Target, the PDZ domain of human Ligand of Numb protein X 2: HITVKKEPHESLGMTVAGGRGSKSGELPIFVTSVPPHGCLARDGRIKRGDVLLNINGIDLTNLSHSEAVAMLKASAASPAVALKALE

Starting minibinder: PSELERLEELLEEDPEAGIEAFFDIMEERAEEIRAESESEDEFDRRFPEWAEDYLEVYARWRRMRQ

Predicted starting complex, target first:
């Protein structure tokens, strides 16, 4: 469990894939990249391949890809983002 | 063979290299689509659509490992 501070409305600076209801069926939401100039890259604790479980109290484990992206964007409006992830 | 077919073979032959290749491919294509996209909304529509077949291969391989 980590909390990352950022400028308000700064994007998280990561790309995710997976989610329920896709052709793949059962992949969790996981990180596919962490671009080097974003707030998550500055923090350094989130790595590509990590599975995202929760953001700012919002459970990501049963969402579609589009739902998860929407929640990530909404949470990115905050100056602090709390993440729960698995390596 | 296609990029996807080569990835599938690599995952079978050398899982560690296959996993790395999978994430390299995903990252590279995401960068390309982002550069082509005029908005976050365009990226969010295009990247998952492109990714479906790669995710299917990766998910199938992960299930077979268990």
């Amino acid at each position: 469990h980590i909390t990352v501070k950022k400028e308000p409305h700064e994007s998280l600076g990561m790309t995710v894939a997976g989610g329920r209801g896709s052709k793949s069926g059962e992949l969790p939401i996981f990180v596919t990249s962490v671009p080097p100039h974003g707030c998550l890259a500055r923090d350094g604790r989130i790595k590509r391949g990590d599975v995202l479980l929760n953001i700012n109290g919002i459970d990501l484990t049963n969402l579609s890809h589009s739902e998860a992206v929407a929640m990530l964007k909404a949470s990115a409006a905050s100056p602090a983002v709390a993440l729960k992830a698995l390596e | 063979p296609s990029e996807l077919e080569r990835l599938e073979e690599l995952l079978e032959e050398d899982p560690e290299a296959g996993i790395e290749a999978f994430f390299d491919i995903m990252e590279e294509r995401a960068e390309e689509i982002r550069a082509e996209s005029e908005s976050e909304d365009e990226f969010d529509r295009r990247f998952p659509e492109w990714a479906e077949d790669y995710l299917e291969v990766y998910a199938r391989w992960r299930r077979m490992r268990q």

Nothing was measured: all structures and outcomes below are computational predictions.

## Variant 1: A59L+R63I

A59L+R63I likely disfavored complex formation relative to the starting design, which remained the current lead. Binder A59, in helix 3, had rested against target L27, whereas leucine met P28 instead. Binder R63 had grazed target S24 and E26, and isoleucine kept neither contact. The salt bridges from binder D24 and E27 to target R48 also disappeared, perhaps outweighing new contacts from binder D44 to target H65 and V69.

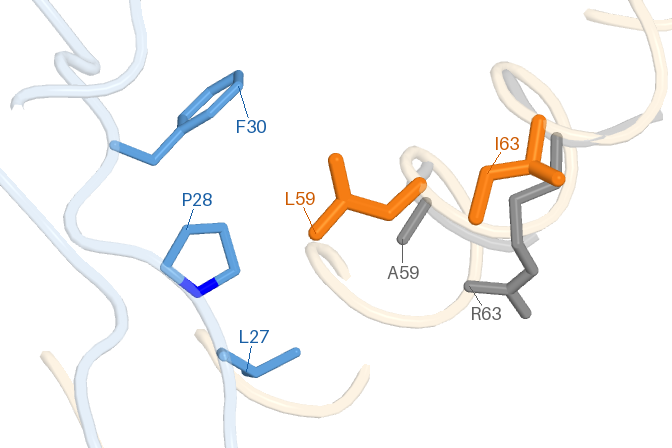
A59L+R63I near target L27, P28 and F30, with the old binder overlaid on the new pose, old side chains gray, new ones orange and target residues blue. Only one of the repeated predictions is pictured each time, with dashes for its possible hydrogen bonds; the text goes by what most predictions agree on, which may be fewer bonds.

## Variant 2: F23Y+R62V

Per the model, F23Y+R62V probably lowered affinity, and it was dropped. In helix 2, tyrosine kept the phenylalanine's packing against target F30, T32, R48 and G49. In helix 3, the short valine lost the arginine's contact with target L27. That loss may have mattered, although neither mutation was tested alone.

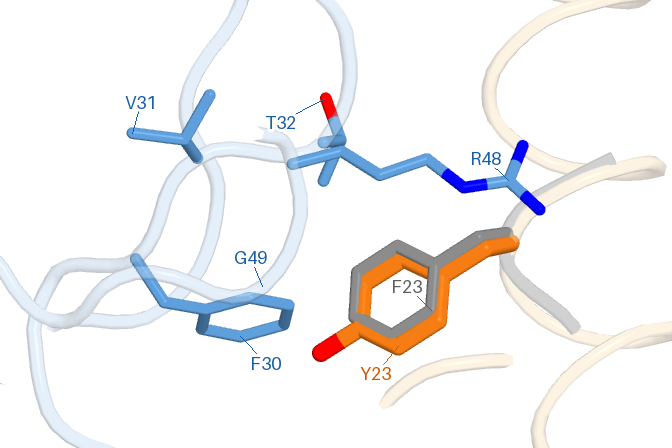
F23Y among target F30, V31, T32, R48 and G49.

## Variant 3: A59I

In the prediction, A59I rendered the binder far less sticky toward the target, so alanine stayed. Where alanine had sat against target L27, isoleucine left the binder without a reliable placement. Together with the earlier leucine, this suggested little room for bulk here, and β-branching may also have strained the helix.

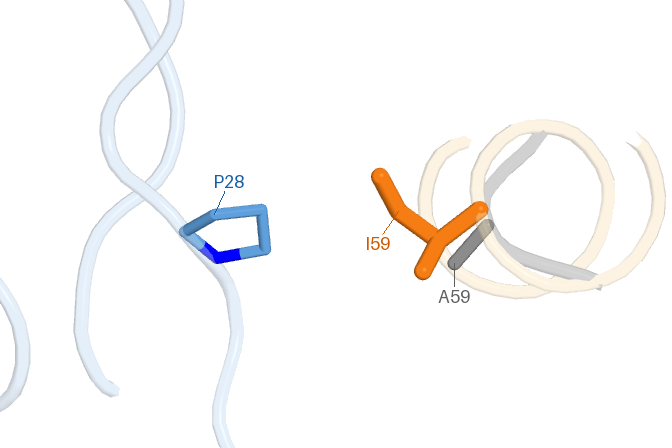
A59I near target P28, with the old binder overlaid on the new pose.

## Variant 4: E20D

With E20D, predicted affinity held roughly steady, and the current lead was unchanged. The helix 2 glutamate had only brushed target R48, while aspartate hydrogen-bonded to it through the backbone. Binder Y58 and R63 also reached target F30 and E26, respectively, without evident benefit.

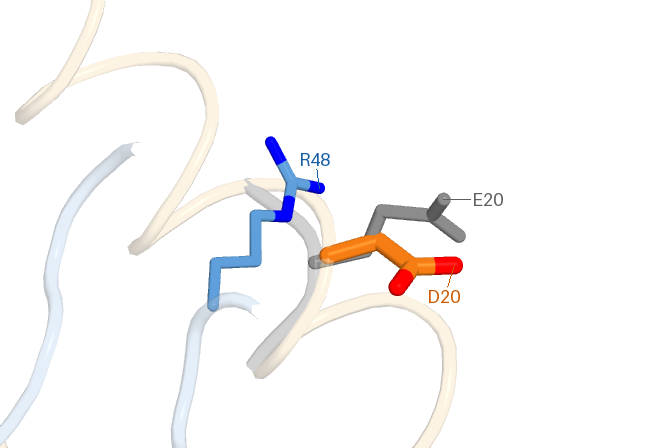
E20D beside target R48.

## Variant 5: D24E

D24E likely disfavored complex formation and was discarded. The helix 2 aspartate had formed a salt bridge with target R48, but with glutamate the binding arrangement became uncertain. Since the charge was unchanged, side-chain length probably mattered.

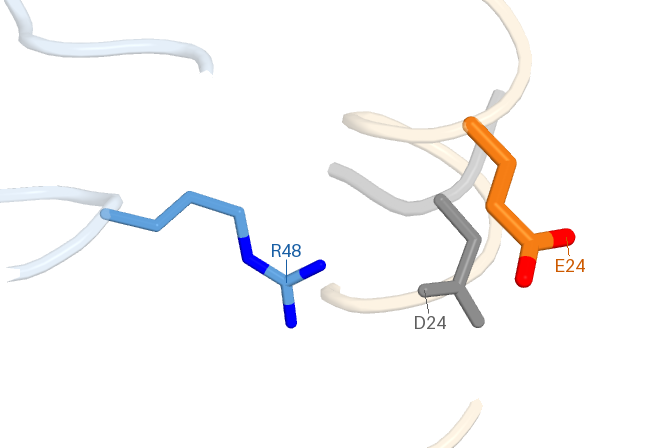
D24E beside target R48.

## Variant 6: E28R+R62W

Per the model, E28R+R62W probably reduced affinity, and it was not kept. Binder position 28, in helix 2, had no lasting target contact before or after. Tryptophan lost the contact between binder R62 and target L27, and binder L55 also left L27, although binder R63 gained a hydrogen bond to the target S24 backbone. As with valine, a hydrophobic replacement failed to preserve the arginine's packing.

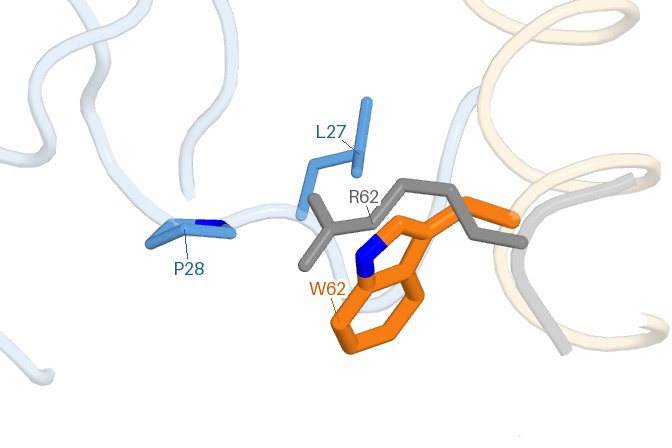
R62W near target L27 and P28.

## Variant 7: E20D+F47Y

E20D+F47Y made the modelled binder stickier toward the target and became the current lead. Binder position 20 still only skimmed target R48. In helix 3, F47 had lightly touched target V16 and T32, whereas tyrosine packed against T15 and hydrogen-bonded to T32. Binder A30 also settled against target T15.

Because E20D alone had been neutral, F47Y probably supplied the gain. Tyrosine suited these strand threonines, offering a ring for packing and a hydroxyl for hydrogen bonding.

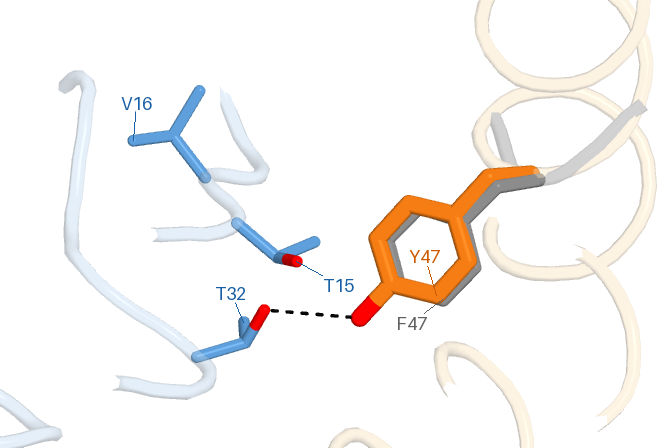
F47Y beside target T15, V16 and T32.

## Variant 8: A30W+D53W

With A30W+D53W, predicted affinity fell sharply, and the pair was dropped. Binder A30, in helix 2, had lain against target T15, and binder D53, in helix 3, had formed a salt bridge with target K23. The mutant could not be placed with confidence. Crowding at position 30 or the lost charge at 53 could each have contributed.

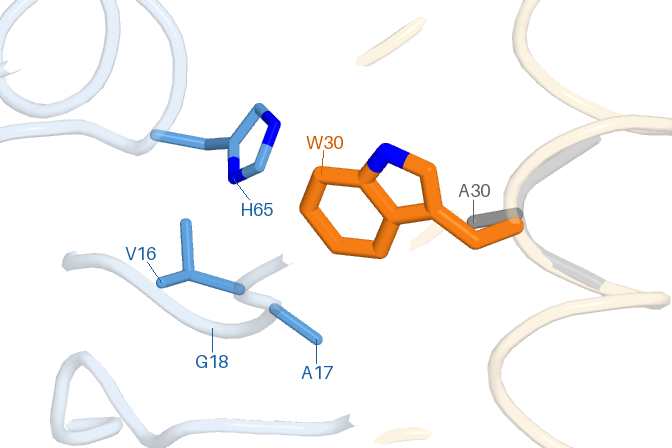
A30W near target V16, A17, G18 and H65, with the old binder overlaid on the new pose.

## Variant 9: E52D

E52D likely left complex formation unaffected, so the current lead stood. The shorter acid in helix 3 kept its packing against target loop residue K23 and added a hydrogen bond to that residue's backbone. The extra bond was apparently not enough on its own.

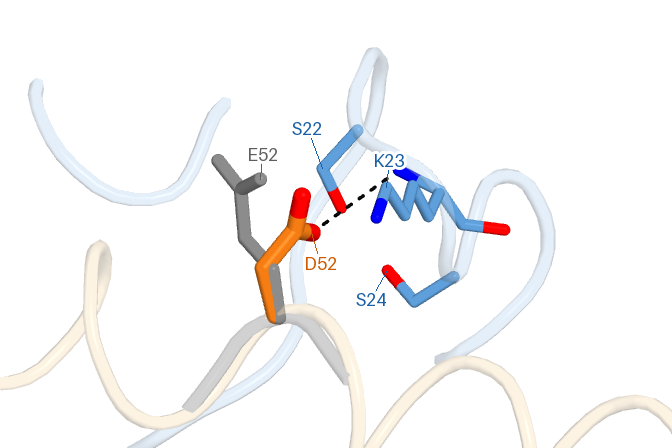
E52D beside target S22, K23 and S24.

## Variant 10: A30H+D41W

Per the model, A30H+D41W probably lowered affinity, and it was set aside. Histidine lost the alanine's contact with target T15, and tryptophan, in helix 3, removed a salt bridge to target K73. The binder shifted, gaining contacts with target R48 while its F22, M26 and E27 left target F30, T32 and S33, respectively. This again hinted that position 30 needed a small residue, though the second mutation obscured the cause.

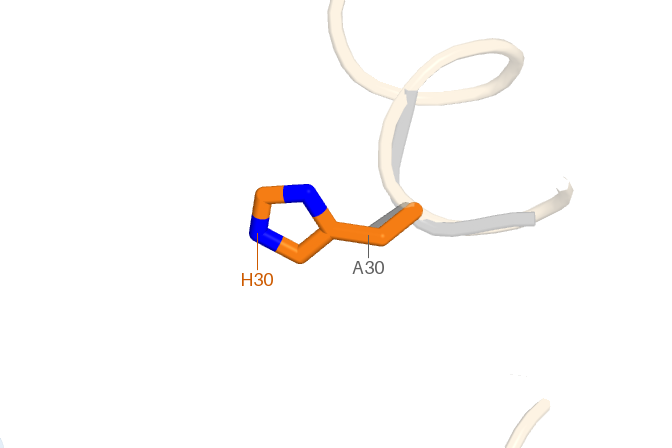
A30H, with the old binder overlaid on the new pose.

## Variant 11: E52D+E56P

In the prediction, E52D+E56P rendered the binder stickier, and both mutations entered the current lead. Binder D52 again bonded to the target K23 backbone. Binder E56, in helix 3, had only grazed target K23 and S24, but proline nestled against S24. Binder Y58 and R62 gained contact with target P28, while binder A59 left target L27.

E52D alone had changed little, which pointed to proline or to the combination. Proline usually disrupts helices, but here its compact ring, or a local bend, may have improved the fit to the target loop.

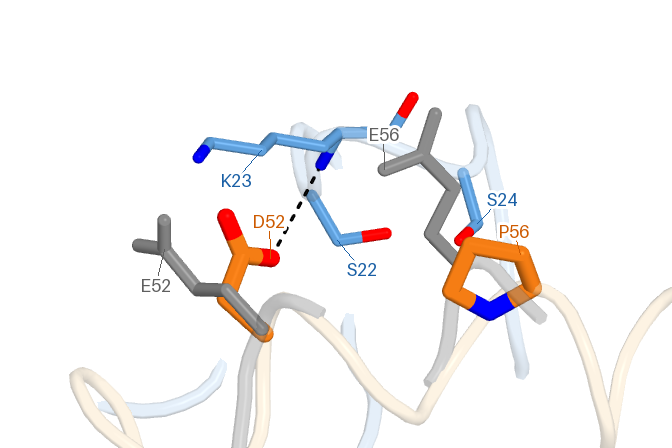
E52D+E56P beside target S22, K23 and S24.

## Variant 12: D20E+P48Y

With D20E+P48Y, computed affinity fell, and neither mutation was kept. Glutamate turned a glancing contact with target R48 into a salt bridge, and tyrosine, in helix 3, lay against target H65 as proline had. Binder D44 gained contact with target V69, but binder E40 lost its salt bridge to target K73. Replacing proline may have altered the helix's fit, though this was not tested separately.

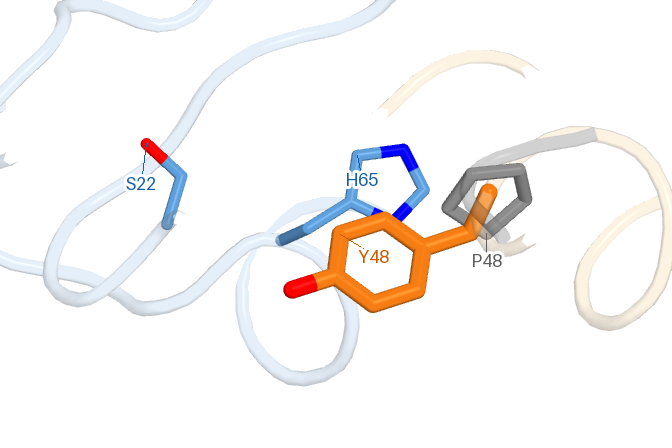
P48Y near target S22 and H65.

## Variant 13: S37A

S37A likely had little effect on complex formation and was not adopted. Neither serine nor alanine at this binder loop position made a persistent target contact, consistent with the neutral result.

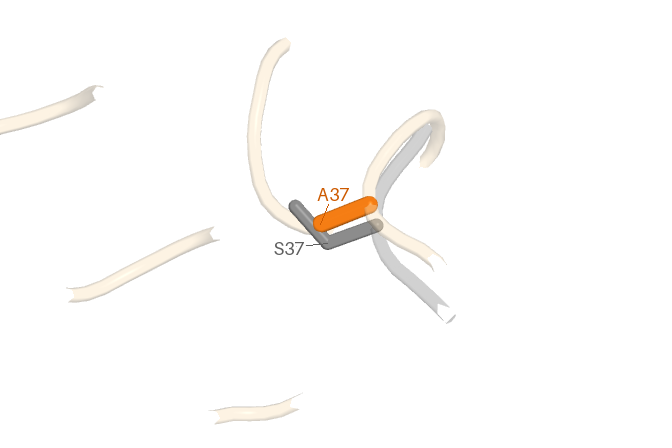
S37A in the binder.

## Variant 14: F22Y

Per the model, F22Y probably boosted affinity, and it joined the current lead. Its own contacts did not explain the gain, since the helix 2 ring went from packing against target F30 to merely brushing it.

The benefit may have been indirect. Binder E27 packed against target R48, the binder D52 backbone hydrogen-bonded to target S24, and binder Y58 bonded to the target G49 backbone. In exchange, binder D53 lost its salt bridge to target K23, and binder Y58 and R62 left target P28.

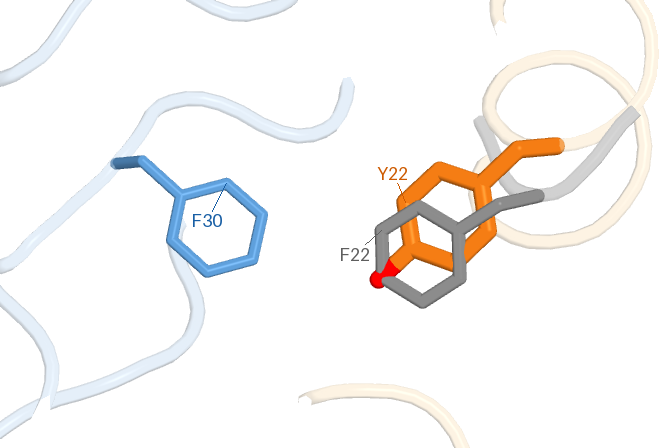
F22Y beside target F30.

## Variant 15: D20E+E31R

D20E+E31R left the modelled binder about as sticky as before and was not carried forward. In the current lead, binder D20 held target R48 through a salt bridge and a backbone hydrogen bond, and glutamate kept only the bridge. Binder E27 also stopped packing against target R48, while binder position 31, in helix 2, stayed out of steady contact. Retaining the charge pair may have been sufficient.

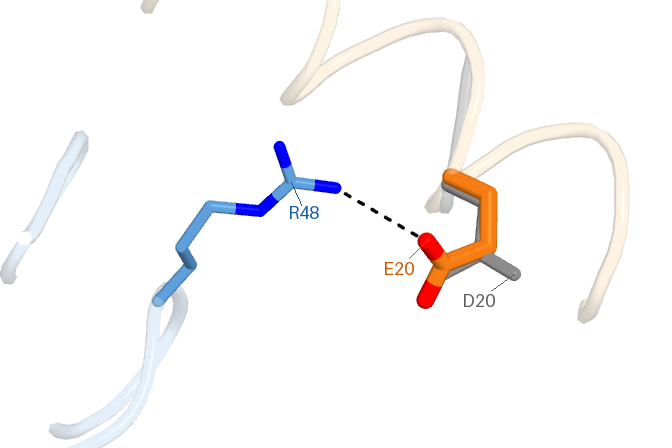
D20E beside target R48.

## Final design

The best design was variant 14, carrying E20D+F22Y+F47Y+E52D+E56P: PSELERLEELLEEDPEAGIDAYFDIMEERAEEIRAESESEDEFDRRYPEWADDYLPVYARWRRMRQ

It was predicted to bind far better than the starting design, with moderate confidence in the modelled interface.

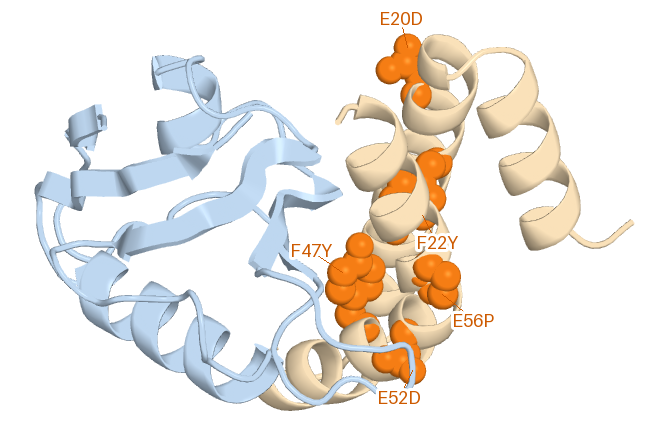
The final complex, with the target pale blue, the binder pale orange and side chains that differ from the start as orange spheres.

## What the target wants

The predictions favored acidic binder residues at 20, 24 and 27 around target R48, with aspartate preferred at 24, and acids at 40 and 44 facing target K73. Nonpolar packing came from binder F23, M26, L55 and Y58 around target F30 and T32, with binder F43 on target T15 and binder P48 on target H65.

The gains pointed to tyrosine at binder position 47 for hydrogen bonding to target T32, proline at 56 alongside aspartate at 52 against the target S22–S24 loop, and tyrosine at 22, apparently acting indirectly.

The predictions disfavored lengthening binder D24 and adding bulk at A59, especially isoleucine. Enlarging binder A30, replacing P48 with tyrosine, swapping D41 or D53 for tryptophan and making R62 hydrophobic also looked best avoided, although that evidence came only from paired mutations.